A methionine on one of the target's helices lay at the heart of the site, where two loops of the starting nanobody met among hydrophobic side chains bordered by acidic ones. The target was a carrier domain-containing protein from Alphaproteobacteria, and the sequence used may represent one domain of it.

Target sequence: MRSYAKQIRWSLMVEISDIRDVLKSLESLKGVVDTLSDDDDLFEKGLDSFGSVQLMLALEERFDIEFPDSALGRRSFSTIRIIRDTVAGLRQQEAA

Starting nanobody (VHH): EVQLVESGGGVVQPGGSLRLSCAASGFSLARYMMYWYRQAAGIERELIASILLFGFTEYVDSVKGRFTISRDNSENTMYLQMNSLRAEDTGLYYCAAANYRNIYRDGGGIDYWGQGTLVTVSS

This is the structural model for those sequences.
């Protein structure tokens, strides 16, 4: 009989609030994160080149992941929801 | 044997166009900030265009609106489309690359330089 602990998991789950916490830690966006919808385009809302690299590095550190070259594009970092989905997918691949 | 190799330079009349290429070998452009510099005779090399991660581009005022930097990571190549060329655009054009981690974590400079391609705008 399989353990149901996998169905709770936990270390593989990435919530929207986790992504918002990372955004709040960045100087470029921390004053506006509470006003962003999950689907607002972050680049249109003020995410610049420096902030984008800081965001990527912060996500890598928080979630113990490394973005592949194919994910180093504007689309992967365009909204809170897309970031959550991208990070969750990378966490699943890393755990395998 | 990391290399950046520029091509596409040549002689062109004022008002003409050229497209420069910068092909990288030995590393992937995806993690690099990429730059075009130019050097006219008797002047220090000047930065004229940058393409950063996530599609951000920057230009000096003298080329803004006339030059377009772009990259194709699948071809491991950066480009500079130069339109409305002027005599003052004559010079040796270099591509350069810097790893984003070196720029943002260590404050490092340019990691790789090309050998340059000559652009002559003859009037």

All structures and binding effects described here were predicted by computation, and none is an experimental result.

In the starting design, the binder's CDR1 residues S28, A30 and R31 gathered around target D69. In CDR2, F54 lay against a patch that included the target's central M56 together with L72 and F77, while F56 covered target F43, D48 and S49. CDR3 followed the target helix from F50 to E60.

## Trial 1: R31Y, F54L and F56Y

In predicted binding, the R31Y/F54L/F56Y variant was severely impaired relative to the starting design. It could not be placed reliably on the target, so its contacts were unknown. Binder R31 had formed a salt bridge with target D69, which a neutral tyrosine cannot do, but the two CDR2 substitutions may also have contributed.

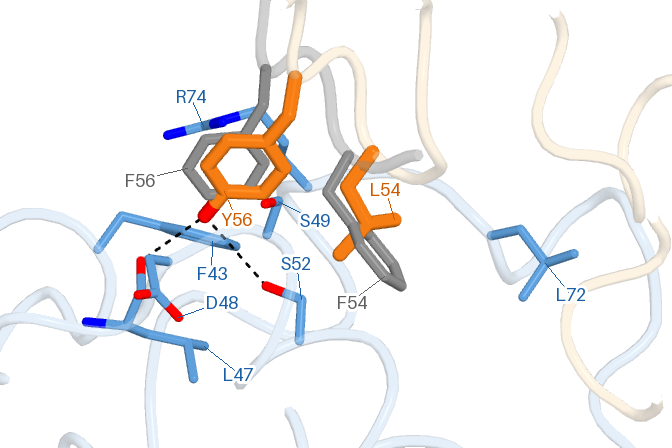
Binder substitutions F54L and F56Y, with old side chains in gray, new ones in orange, and target residues including F43, D48, S49 and L72 in blue. Only one of the repeated predictions is pictured each time, with dashes for its possible hydrogen bonds; the text counts only contacts that most of the models share.

## Trial 2: L53V

The L53V variant showed poorer predicted binding and was set aside. Binder L53 had grazed target V53 and M56, whereas the shorter valine reached only target V53. Binder I103 gained a contact with target F50, and these small shifts did not clearly explain the decline.

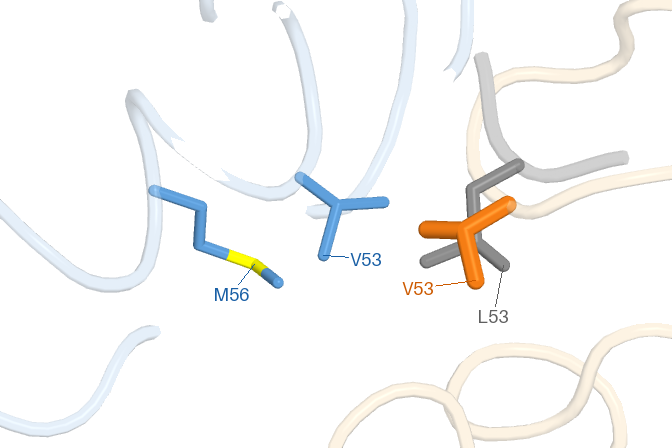
Binder substitution L53V beside target V53 and M56.

## Trial 3: R31L, R101A and Y104F

R31L, R101A and Y104F, applied to the starting design, were predicted to yield a much looser binder. No dependable model of the complex emerged. The substitutions removed the arginines that had paired with target D69 and E60, a plausible cause at a site with an acidic rim, although no substitution was tested alone.

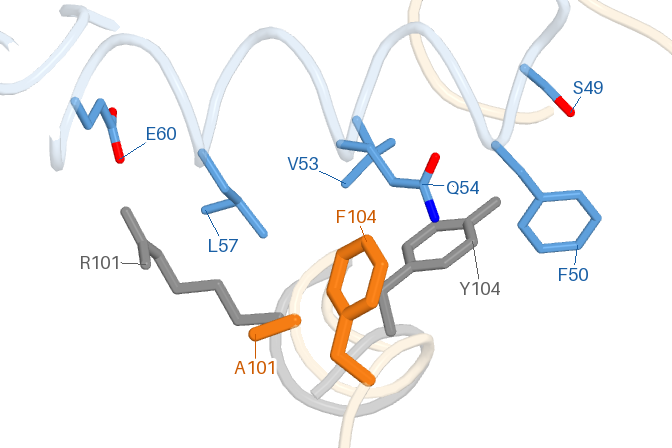
Binder substitutions Y104F and R101A with target F50, V53, L57 and E60.

## Trial 4: S28H, F54L and F56L

When S28H, F54L and F56L were introduced into the starting design, predicted binding declined sharply. The binder's position was again uncertain. Its S28 had hydrogen-bonded to target D69, and its two CDR2 phenylalanines had covered a largely hydrophobic surface including target F43 and F77. Shrinking both together may have left too little to anchor the loop.

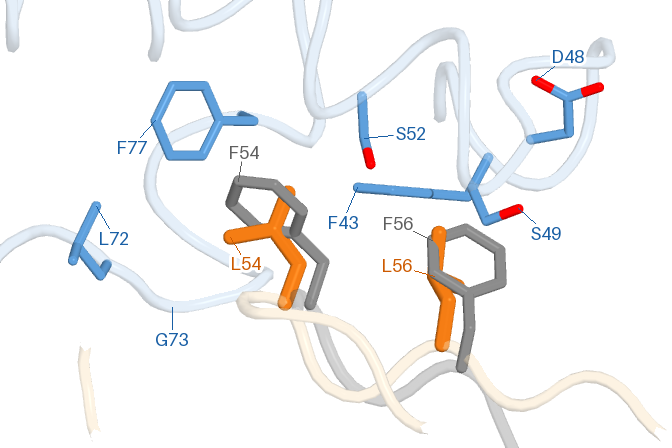
Binder substitutions F54L and F56L with target F43, S49, L72 and F77.

## Trial 5: F54L, Y104F and R105K

In terms of predicted binding, the F54L/Y104F/R105K variant was essentially unchanged, and the starting design was retained. Binder L54 gave up target M56 and L72 but gained F43 and a backbone hydrogen bond to R74. Binder F104 extended its reach to target Q54 and L57, while K105 lost the arginine's contact with L57. Leucine was thus tolerated at position 54, suggesting that F54L alone did not account for trials 1 and 4.

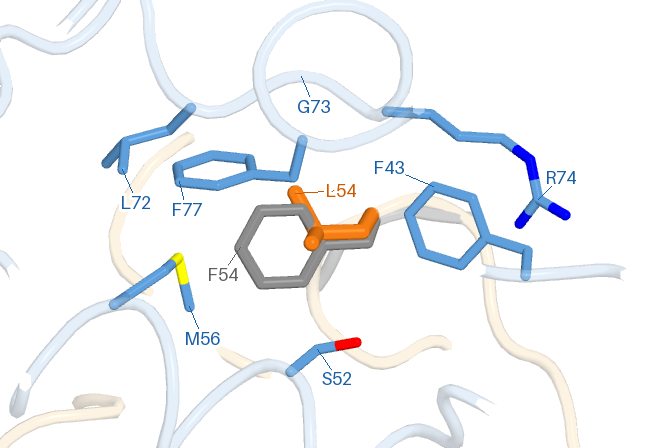
Binder substitution F54L among target F43, M56, L72, R74 and F77.

## Trial 6: Y100I

The Y100I variant showed better predicted binding and became the best design so far. Isoleucine touched target V53, M56 and L57 just as tyrosine had, but other binder residues rearranged. I103 took over target F50 and V53 from Y104, and R31 moved its salt bridge from target D69 to E60. The benefit may have come from the room that the smaller side chain left them.

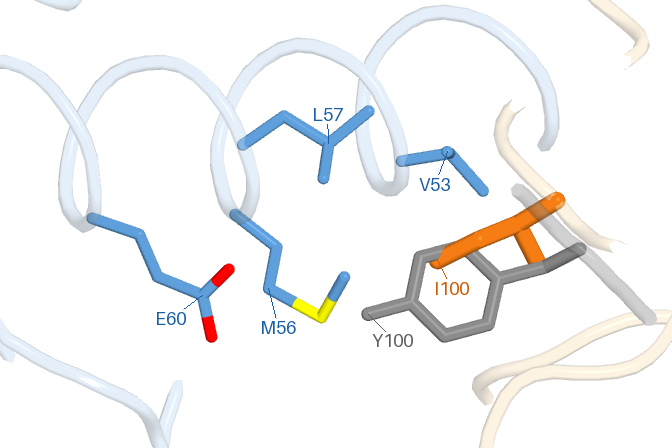
Binder substitution Y100I with target V53, M56, L57 and E60.

## Trial 7: S28G, I100V and Y104N

Applying S28G, I100V and Y104N yielded a binder predicted to be about equivalent to the best design so far, and they were not kept. Binder G28 lost the hydrogen bond to target D69, V100 no longer reached target L57, and N104 only brushed target Q54 and L57. These contacts appeared dispensable in this setting.

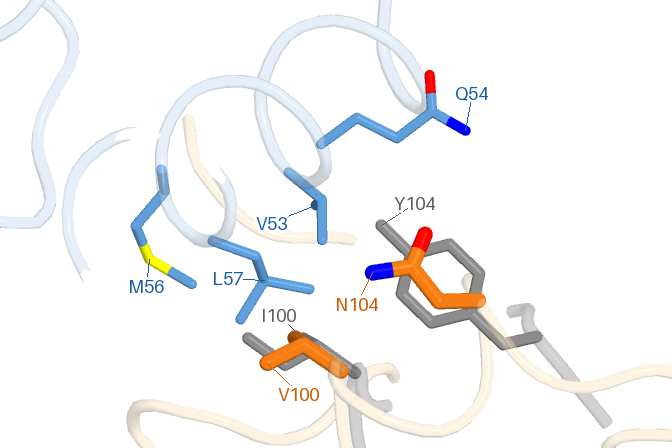
Binder substitutions I100V and Y104N with target V53, Q54, M56 and L57.

## Trial 8: A30K, F54M and I103L

When A30K, F54M and I103L were introduced into the best design so far, modelled binding fell steeply. Binder M54 kept target S52, M56 and F77 but lost F43 and the stretch from L72 to R74. Binder L103 held target F50 but not V53 or Q54. K30 stayed against target D69, though binder S28 lost its hydrogen bond there. Thinner packing in both CDR2 and CDR3 probably outweighed the gains, which included a salt bridge from binder R31 to target E66.

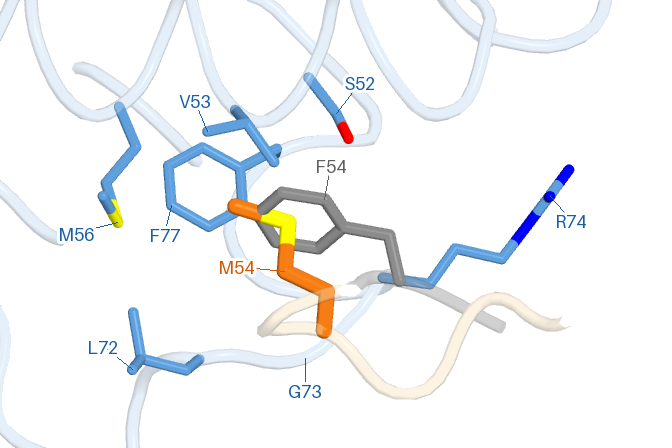
Binder substitution F54M with target S52, M56, L72, R74 and F77.

## Trial 9: M33L, L52A and Y104F

In predicted binding, the M33L/L52A/Y104F variant was improved, and all three substitutions were carried forward. Binder F104 added target F50 and V53 to the tyrosine's contacts with Q54 and L57. Binder position 33 made no stable contact before or after, and position 52 still only skimmed target S49. A ring without a hydroxyl may have suited this mostly nonpolar helix face, but its effect was not isolated.

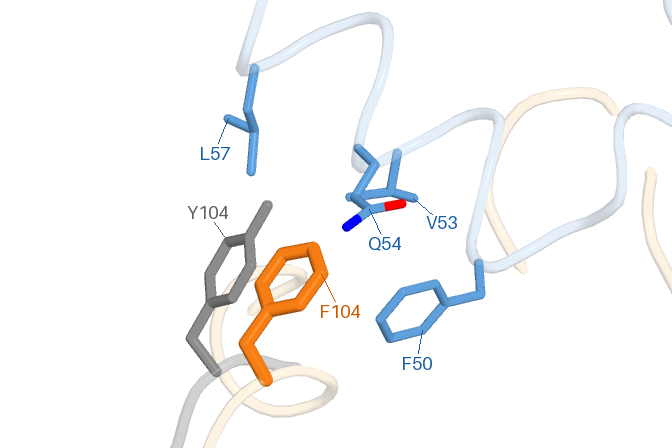
Binder substitution Y104F with target F50, V53, Q54 and L57.

## Trial 10: L53V, F54L and I100Y

The L53V/F54L/I100Y variant showed stronger predicted binding and became the best design so far. Binder I100 had by then touched only target V53. The restored tyrosine lay across target M56, L57, E60 and L72 and hydrogen-bonded to E60, while binder R31 returned to target D69. Binder L54 lost target L72 and the backbone hydrogen bond to R74, but binder V53 now reached L72 as well as M56.

L53V alone had been unfavorable, and I100Y reversed an earlier gain. The value of these side chains therefore seemed to depend on their neighbors.

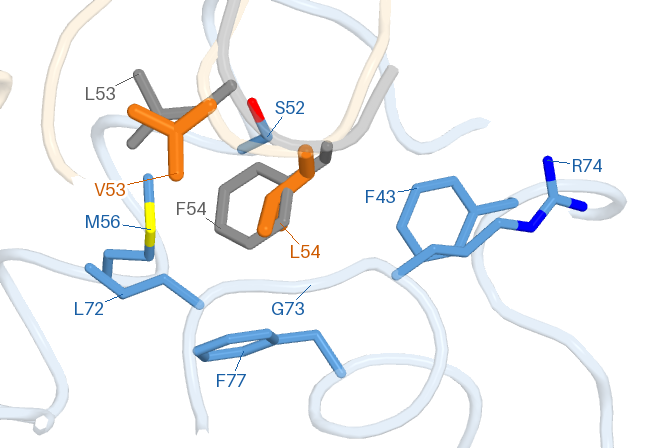
Binder substitutions F54L and L53V with target F43, M56, L72 and F77.

## Trial 11: Y100F, I103R and F104L

Y100F, I103R and F104L, applied together, yielded a far looser binder in the prediction. Binder F100 lacked the hydroxyl needed to hydrogen-bond to target E60 and also lost L72. R103 gave up the isoleucine's contact with target V53 and found no lasting partner, whereas L104 still covered the helix. The missing hydrogen bond and a charge beside a nonpolar patch were the likelier causes.

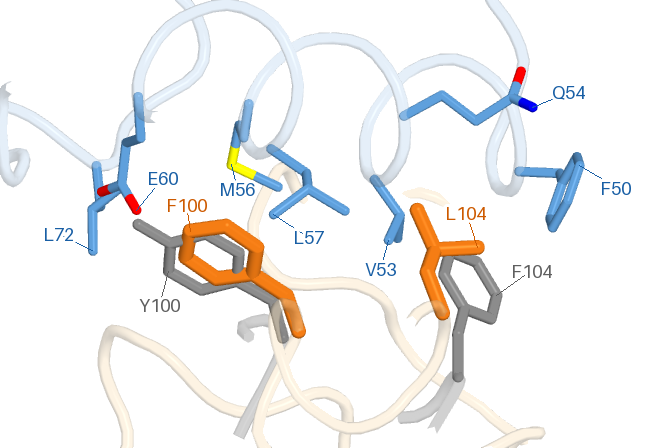
Binder substitutions Y100F and F104L with target F50, L57, E60 and L72.

## Trial 12: A30I, L33K and V53P

When A30I, L33K and V53P were introduced into the best design so far, computed binding dropped greatly. Binder K33 lost the leucine's hydrophobic contact with target V53 and only grazed S49. Binder P53 let go of target L72, which I30 picked up, and binder L54 lost target S52. Lysine may have been poorly accommodated, and proline may have distorted CDR2.

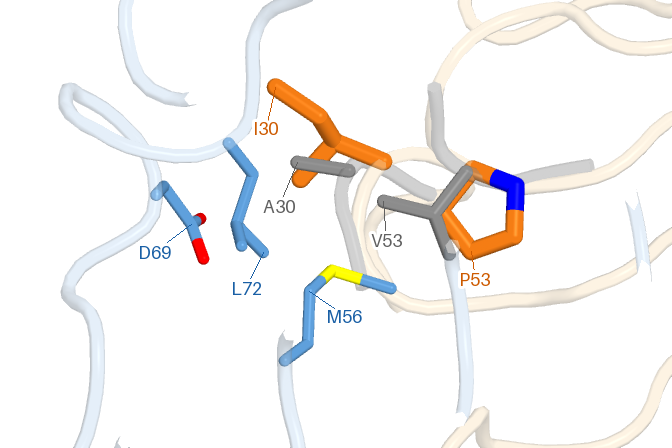
Binder substitutions A30I and V53P with target M56, D69 and L72.

## Trial 13: A30I, A98L and I103F

As for predicted binding, the A30I/A98L/I103F variant was improved, and it became the best design so far. Binder F103 reached target F50 as well as V53, plausibly through favorable contact between aromatic rings. I30 remained against target D69, and L98, like the alanine before it, made no persistent target contact. The gain came despite binder S28 losing its hydrogen bond to target D69 and F104 losing target V53, and it could not be assigned to one substitution.

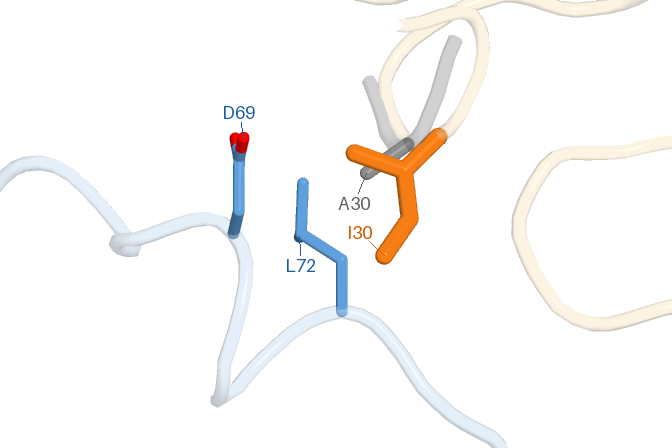
Binder substitution A30I with target D69 and L72.

## Trial 14: I30K, Y100I and F103V

The I30K/Y100I/F103V variant showed much poorer predicted binding. Binder I100 touched target V53 and L57 but lost M56, L72 and the hydrogen bond to E60, and V103 fell short of target F50. K30 stayed beside target D69, while binder R31 again switched to target E60. Because Y100I had helped in trial 6, any cost here probably reflected its altered surroundings, including the smaller residue at position 103.

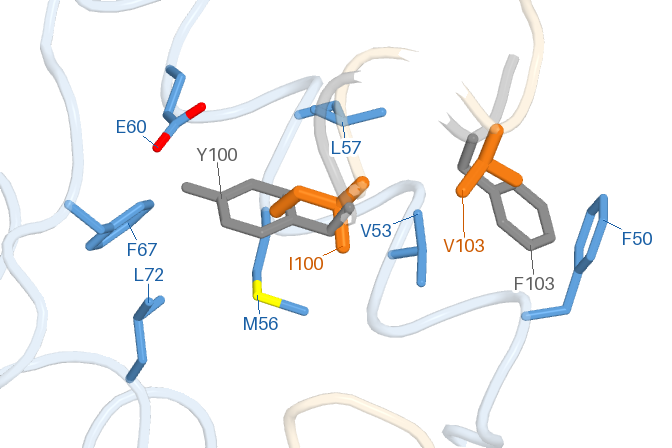
Binder substitutions Y100I and F103V with target F50, V53, M56, E60 and L72.

## Trial 15: R31K, L33A and R105K

Applied to the best design so far, R31K, L33A and R105K were predicted to yield a looser binder. Binder K31 kept the salt bridge to target D69 but lost the hydrogen bond to the F67 backbone, suggesting that arginine's branched head offered more than charge. A33 no longer reached target V53, and binder V53 and L54 lost target M56 and S52, respectively. Position 105 had no stable target contact with either side chain.

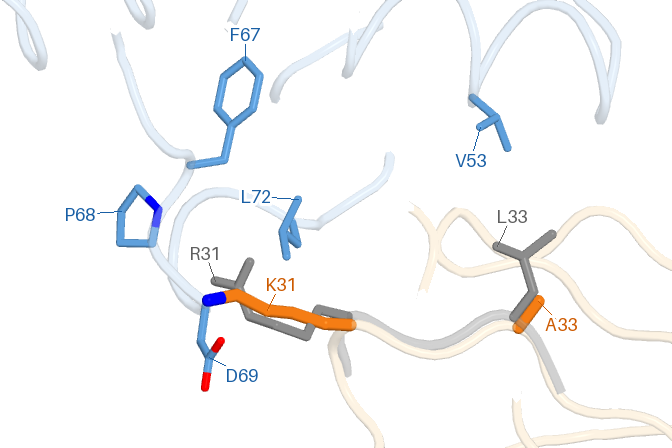
Binder substitutions R31K and L33A with target V53, F67, D69 and L72.

## Trial 16: L54N, Y100K and F104Y

When L54N, Y100K and F104Y were introduced, predicted binding declined drastically against the best design so far. The variant had no trustworthy placement on the target. Each substitution added polarity where the binder had met hydrophobic target residues, among them F43, F50, M56 and L57, and the cost of burying polar groups was a likely explanation.

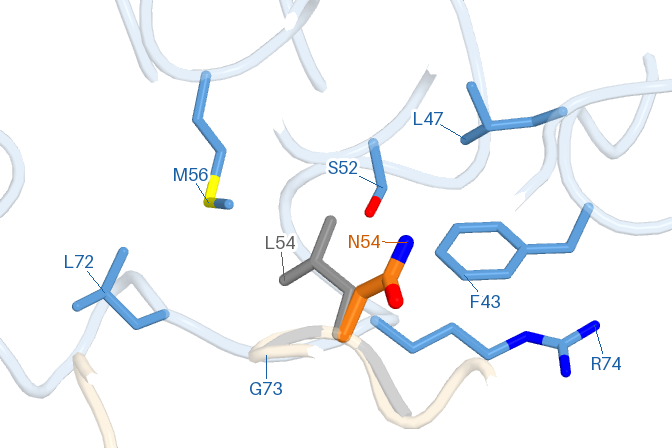
Binder substitution L54N, with the variant laid onto the earlier design's pose, beside target F43, S52, M56 and L72.

## The final design

The design from trial 13 was the best overall, with far better predicted binding than the start and a confidently modelled interface. It carried A30I, M33L, L52A, L53V, F54L, A98L, I103F and Y104F, with position 100 back at its original tyrosine.

Final sequence: EVQLVESGGGVVQPGGSLRLSCAASGFSLIRYLMYWYRQAAGIERELIASIAVLGFTEYVDSVKGRFTISRDNSENTMYLQMNSLRAEDTGLYYCAALNYRNFFRDGGGIDYWGQGTLVTVSS

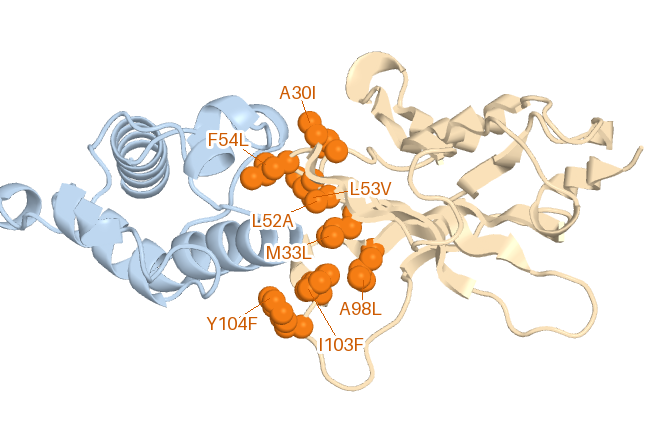
The whole final complex, with the target in pale blue, the binder in pale orange, and side chains that differ from the start as orange spheres.

## What the target wanted from a binder

The predictions favored a broad hydrophobic surface with arginines at its edge. In the binder's CDR2, leucine or phenylalanine at position 54 suited the patch around target M56 and F77, and F56 covered target F43 and L47 to S49. In CDR3, phenylalanines at 103 and 104 suited the helix around target F50, while L33 from CDR1 met target V53. At the acidic rim, binder R31 paired with target D69 and the F67 backbone, and R101 with target E60. Binder Y100 joined these regions, resting on target M56 and L57 and hydrogen-bonding to E60, although both it and binder V53 were favored only in combination with other substitutions.

The predictions disfavored variants that replaced binder R31, F56 or R101, or that put a charge at positions 30, 33, 100 or 103, proline at 53, or methionine or asparagine at 54. All of these were tested alongside other substitutions, so their individual costs remained uncertain. Binder S28 and R105 appeared to matter less, since the best predicted design kept neither of their original contacts.